Scientist: The target is a winged helix DNA-binding domain-containing protein from Actinomycetes.

Target sequence: MNSTNRRHPRLDLNPAFTNPLRFSLMAALSGAESLTFKYARDFLDTTDSTLSKHISALEELGYVQVSKGFAGKFPQTSIKLSGAGKRAWRDHLDVLRAIAQSGPAPS

Starting nanobody: QLQLVESGGGLVQAGGSLRLSCTASGSSEMLGWFRQGPGKEREFVAVISTSGGGIYYVDSVKGRFTISRDNAKNTLYLQMNSLKSEDTAVYYCAAIILEPPYYLYWGKGTRVTVSS

Predicted complex (target, then binder):
Amino acid sequence: MNSTNRRHPRLDLNPAFTNPLRFSLMAALSGAESLTFKYARDFLDTTDSTLSKHISALEELGYVQVSKGFAGKFPQTSIKLSGAGKRAWRDHLDVLRAIAQSGPAPS
Amino acid sequence: QLQLVESGGGLVQAGGSLRLSCTASGSSEMLGWFRQGPGKEREFVAVISTSGGGIYYVDSVKGRFTISRDNAKNTLYLQMNSLKSEDTAVYYCAAIILEPPYYLYWGKGTRVTVSS
């Protein structure tokens, strides 16, 4: 791309995703249409309170959408990336890839 | 399945130095170090690319910590100099897979305690 706003920013990681649990949550959400809260908690090997705190932080930033519904008669909470969350995650990974590609030329 | 085993933690006086090691059972695009201080969330400390040329440090350790890797031994290092009490934490080795589905693996950690 050719615009100036596409210049490689110098290694500016998104602070919201430098937390390892949030990184793993964003990664899991990026590979799915949505995740249930229970599935995400168990997959990330964390607690209800810890996961809820991180989901709330991401929701406040506009990166995830929380849906409340039912599986049969049981309440169920689901989480998915918003459009802004998908873009922010992609941008974060692009910075990491730029770091990964930095260094001496291979030849 | 990638396995990461950290070593080198211990008790050290402020101003002192310590070297952490991490042996990885596989390859990844990036290796790094996280830490978790008392009552705090786990945070990135440093990451290094496969070639060793791409490096990122959190500002609080820049100039004091050096990340490096020995690809022949599949080993990651963190040289920690000029240690401060705020560096007290459990230090975790991490591997980042930058291809879908994007994984972050980490080990069980090694404890570093900096006393005054």

Colleague: Every structure and binding outcome here comes from computation, not measurement.

Scientist: Numbering sequentially along each chain, what do the nanobody mutations S49I and I55V do?

Colleague: Ser49 rests against the target's Ala100, and Ile55 grazes its Ile99. The pair is computed to be unfavorable, so the starting design remains the parent. No reliable pose emerges to separate their effects.

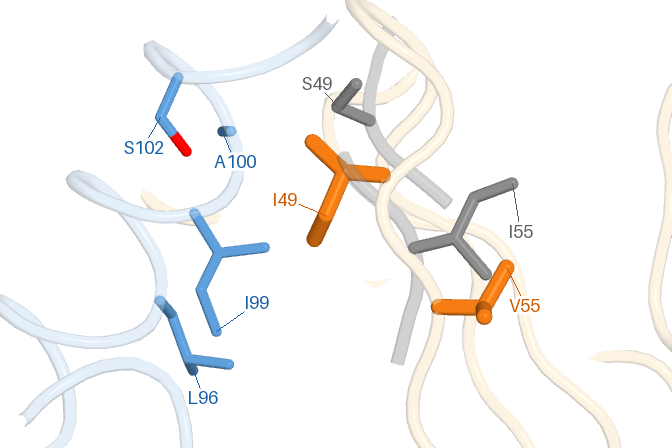
S49I and I55V near target Leu96, Ile99, Ala100 and Ser102, with old side chains gray, new ones orange and target residues blue. In every panel, a dashed line is a polar contact in that particular model; the description keeps to bonds found in a majority of the models.

Scientist: What about E29D with M30L?

Colleague: Glu29 has no lasting contact, while Met30 lies against the target's helical Leu96, Ile99 and Ala100. This round is computed to be favorable and becomes the parent. Leu30 keeps those partners, Asp29 brushes target Ala100, and binder Ser49 gains a hydrogen bond to that alanine's backbone. Less flexible leucine may suit this nonpolar patch, though either mutation could be responsible.

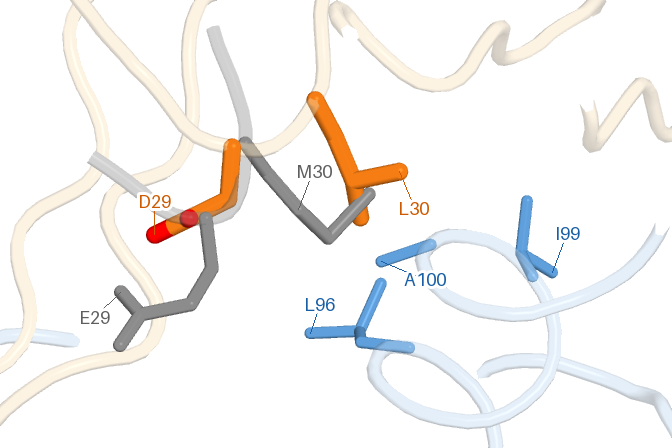
M30L and E29D beside target Leu96, Ile99 and Ala100.

Scientist: And S49Y with I96V?

Colleague: Ser49 has that bond to target Ala100, and binder Ile96 meets target Phe23. The result is computed to be strongly unfavorable. The variant cannot be placed confidently; tyrosine may crowd the helix, but valine could also contribute.

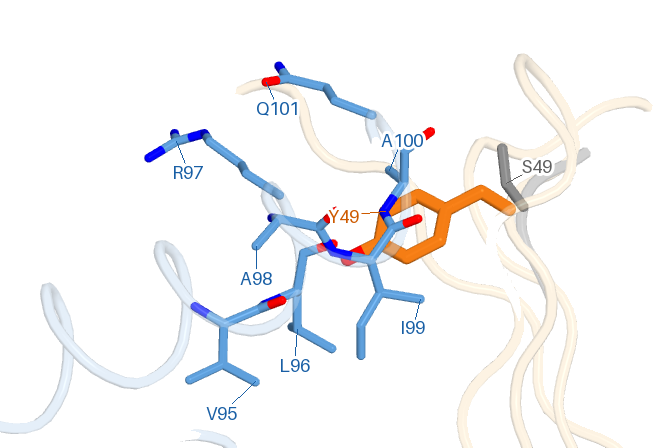
S49Y overlaid on the parent's pose, with target Val95 through Gln101.

Scientist: How does L98F fare?

Colleague: Leu98 nestles against the target's Leu96 and Arg97. Replacing it is computed to be highly unfavorable and leaves no dependable pose. A broad, rigid ring probably fits poorly there.

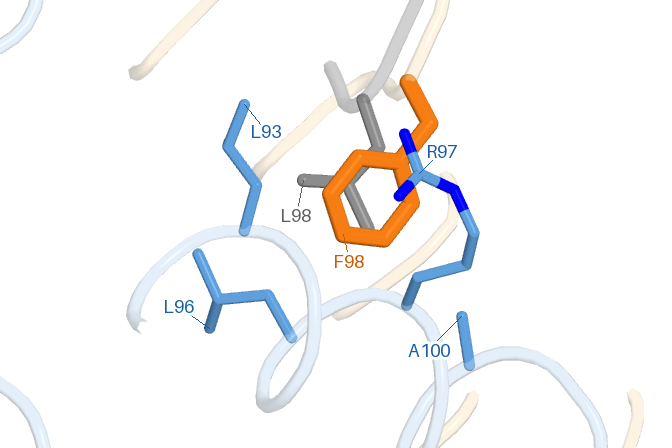
L98F among target Leu93, Leu96, Arg97 and Ala100.

Scientist: What happens with G54T?

Colleague: Gly54 makes a backbone-to-backbone hydrogen bond with Ser102 in a target loop. The mutation is computed to be unfavorable. Thr54 touches target Ile99 and Ser102, but that bond disappears, as does the one from binder Ser49. Adding a side chain may prevent the backbones from approaching closely.

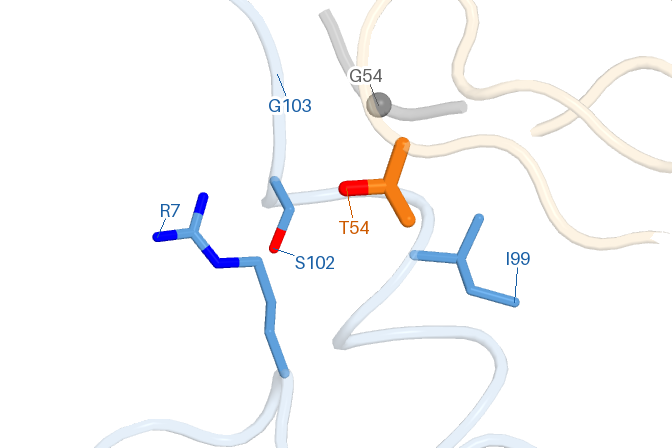
G54T with target Arg7, Ile99, Ser102 and Gly103.

Scientist: And S49M?

Colleague: Ser49 both touches and hydrogen-bonds to target Ala100. Methionine is computed to be very unfavorable, with no trustworthy pose. It lacks the hydroxyl and likely needs more room than the helix allows.

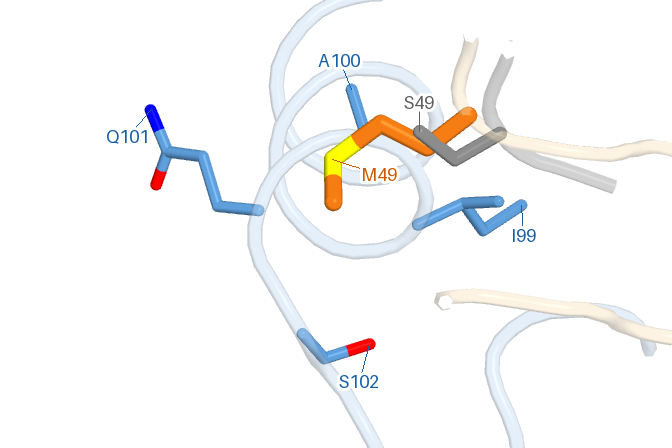
S49M beside target Ile99 through Ser102.

Scientist: What do G52L and I55T do together?

Colleague: Neither Gly52 nor Ile55 contacts the target consistently in the parent. Together the mutations are computed to be favorable, and both carry forward. Leu52 reaches target Gln101 and Ser102, and Thr55 skims the latter. Binder Glu41 gains a salt bridge to target Arg22, and binder Tyr56 a hydrogen bond to the backbone of target Leu13. Extra packing where the helix ends may help, but neither mutation is isolated.

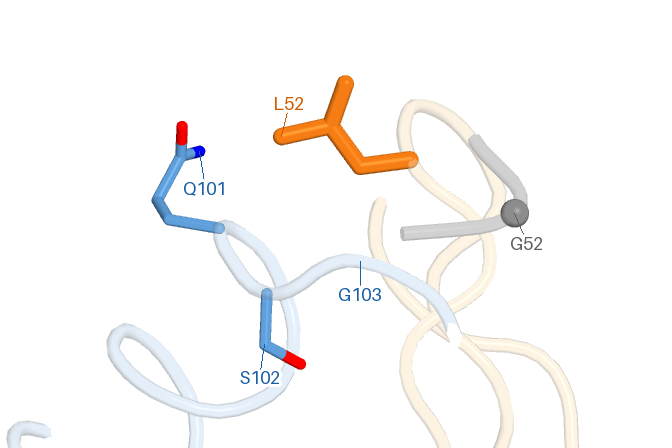
G52L near target Gln101, Ser102 and Gly103.

Scientist: How about Y56H?

Colleague: Besides making that bond, Tyr56 leans on target Leu13 and Ile99. The swap is computed to be roughly neutral, so the parent keeps tyrosine. His56 still meets Ile99, while its backbone bond and other packing shift to target Leu11, apparently an even trade.

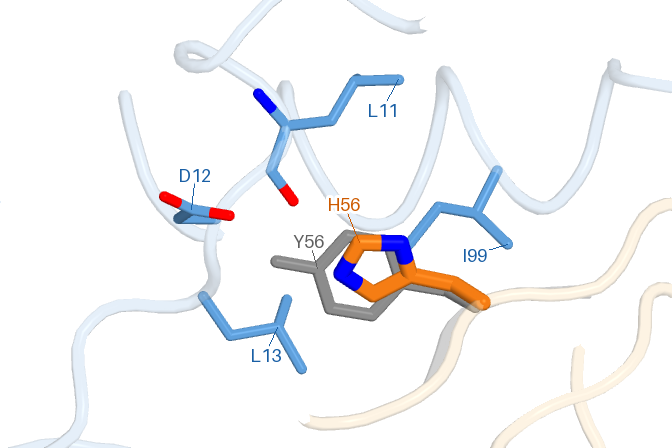
Y56H with target Leu11, Asp12, Leu13 and Ile99.

Scientist: What does Y102V do?

Colleague: The binder's Tyr102 touches target Leu93 and hydrogen-bonds to target Arg97. Valine is computed to be favorable, giving a new parent. It keeps Leu93 and adds the target's Phe23 and Ala27, suggesting that a compact nonpolar group suits this hydrophobic helical surface. Binder Ile96 regains contact with Phe23, and binder Leu98's backbone bonds to Arg97, although the recently gained Glu41 salt bridge and Tyr56 hydrogen bond are lost.

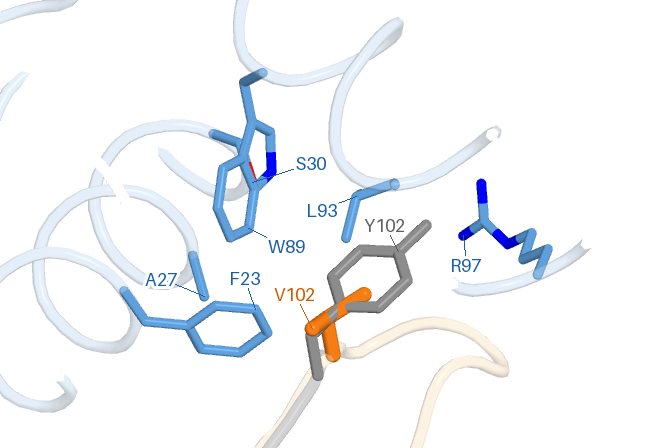
Y102V among target Phe23, Ala27, Trp89, Leu93 and Arg97.

Scientist: And L52G with G54S?

Colleague: Both positions meet target Ser102, Leu52 by packing and Gly54 by its backbone bond. This combination is computed to be unfavorable. Gly52 only brushes target Ala100 and Ser102, while Ser54 hydrogen-bonds to the Ser102 backbone. Reduced packing, altered bond geometry or both could be the cost.

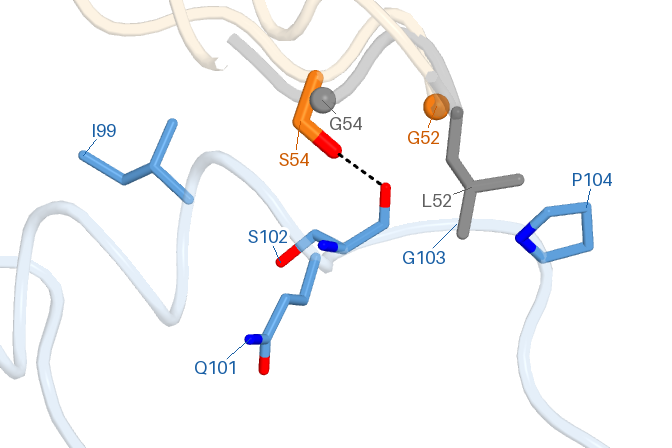
G54S and L52G near target Ile99 and Gln101 through Pro104.

Scientist: What comes of G54L plus L98Y?

Colleague: Gly54 pairs with the backbone of target Ser102; Leu98 contacts target Leu96 and Arg97, bonding to the latter through its own backbone. Changing both is computed to be strongly unfavorable, and the pose becomes uncertain. Added bulk is a plausible cause, given the earlier single mutations at these positions.

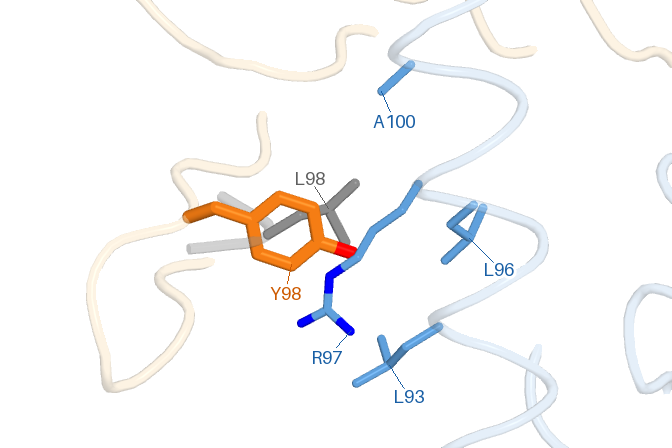
L98Y overlaid on the parent's pose, with target Leu93, Leu96, Arg97 and Ala100.

Scientist: What about S49Y alone?

Colleague: Ser49 still holds its hydrogen bond against target Ala100. By itself, tyrosine is computed to be highly unfavorable, without a credible pose. It therefore does not need I96V to cause a large drop, and crowding remains a likely reason.

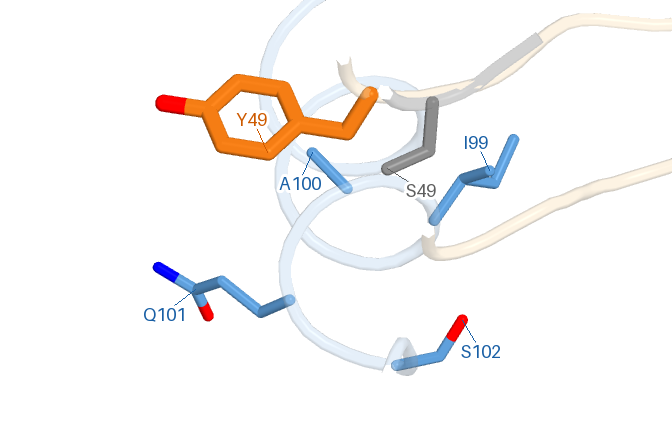
S49Y beside target Ile99 through Ser102.

Scientist: How does L52T compare?

Colleague: Leu52 lies against target Ser102. Threonine there is computed to be unfavorable, despite hydrogen-bonding to the backbones of target Ala100 and Ser102 and touching Gln101 between them. The contacts alone do not explain the decline.

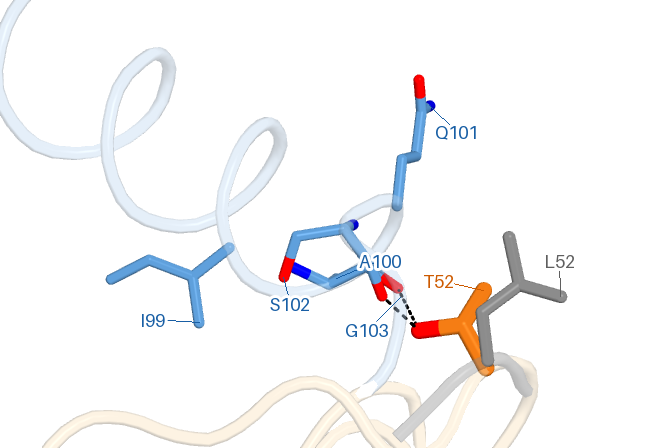
L52T alongside target Ile99 through Gly103.

Scientist: And S49D with L104I?

Colleague: Ser49 bonds to target Ala100, while Leu104 covers Pro20 and Phe23 on another target helix. The round is computed to be very unfavorable, yielding no reliable pose. Aspartate would put a negative charge near the helix backbone, and isoleucine branches differently from leucine; either might disturb the fit.

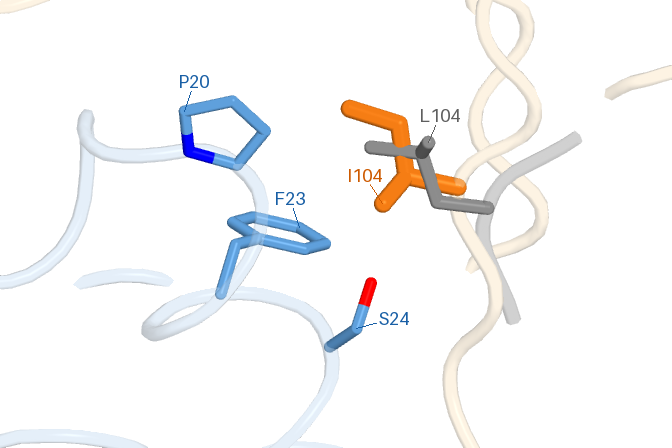
L104I near target Pro20, Phe23 and Ser24.

Scientist: What about T55L and L104V?

Colleague: Thr55 lightly touches target Ile99 and Ser102, and Leu104 spans target Pro20 and Phe23. These mutations are computed to be unfavorable. Leu55 merely grazes Ser102, and Val104 retains only Phe23. Binder Phe34 shifts from target Pro20 to Thr18, while binder Ile96 and Val102 lose target Phe23 and Ala27, respectively. The shorter valine may loosen this hydrophobic cluster, though T55L could share the blame.

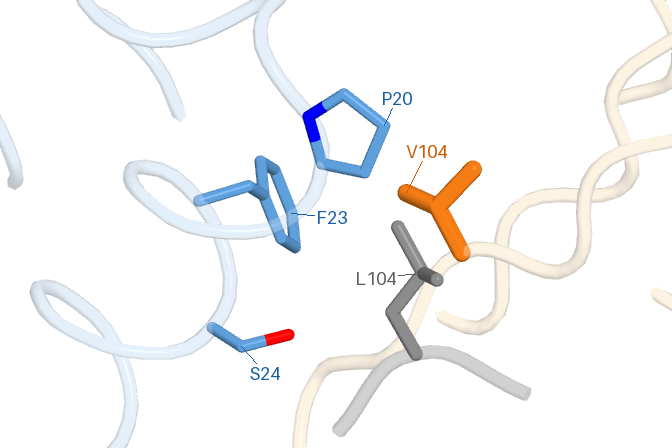
L104V near target Pro20, Phe23 and Ser24.

Scientist: How do S49D and L52S fare?

Colleague: Ser49 hydrogen-bonds to target Ala100, and Leu52 rests on target Ser102. Their replacement is computed to be strongly unfavorable, so the parent stands. With no dependable pose, I can only infer that the added charge, reduced packing or both are responsible.

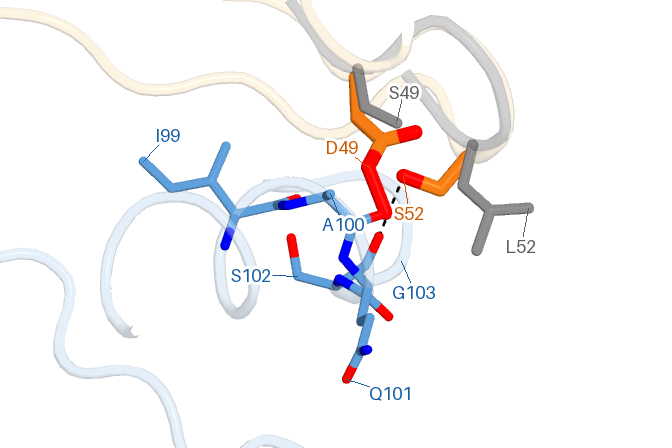
L52S and S49D with target Ile99 through Gly103.

Scientist: Which design is best overall?

Colleague: The one carrying E29D, M30L, G52L, I55T and Y102V. It is computed to be far more favorable than the start, with moderate confidence in its predicted interface.

Its sequence: QLQLVESGGGLVQAGGSLRLSCTASGSSDLLGWFRQGPGKEREFVAVISTSLGGTYYVDSVKGRFTISRDNAKNTLYLQMNSLKSEDTAVYYCAAIILEPPVYLYWGKGTRVTVSS

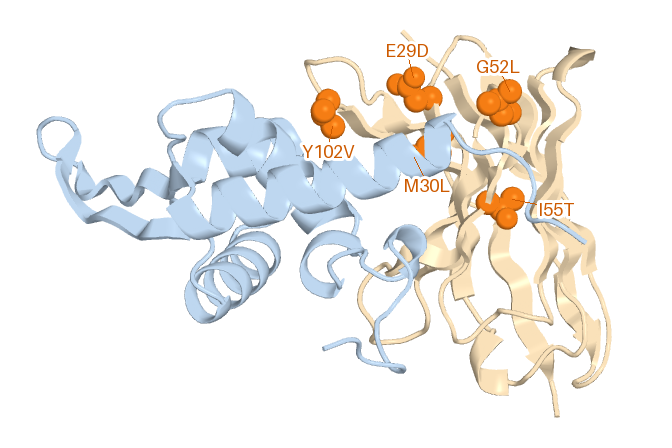
The whole final complex, with the target pale blue, the binder pale orange and side chains that differ from the start as orange spheres.

Scientist: So what does this target want from a binder?

Colleague: The predictions favor closely fitted nonpolar side chains on its helices. Binder Leu30 and Leu98 cover the target's Leu96 to Ala100 stretch. Binder Ile96, Val102 and Leu104 surround target Phe23, and binder Phe34, Leu104 and Trp106 meet target Pro20.

Where the target's helix runs into the Ser102 loop, they favor small binder residues that hydrogen-bond to backbone, Ser49 and Gly54, with Leu52 packing alongside. Binder position 56 accepts tyrosine or histidine.

They argue against bulky residues at binder position 49, an aromatic ring at 98, and threonine at 52 or 54. Aspartate at 49 and isoleucine or valine at 104 also look best avoided, though that evidence comes only from paired mutations.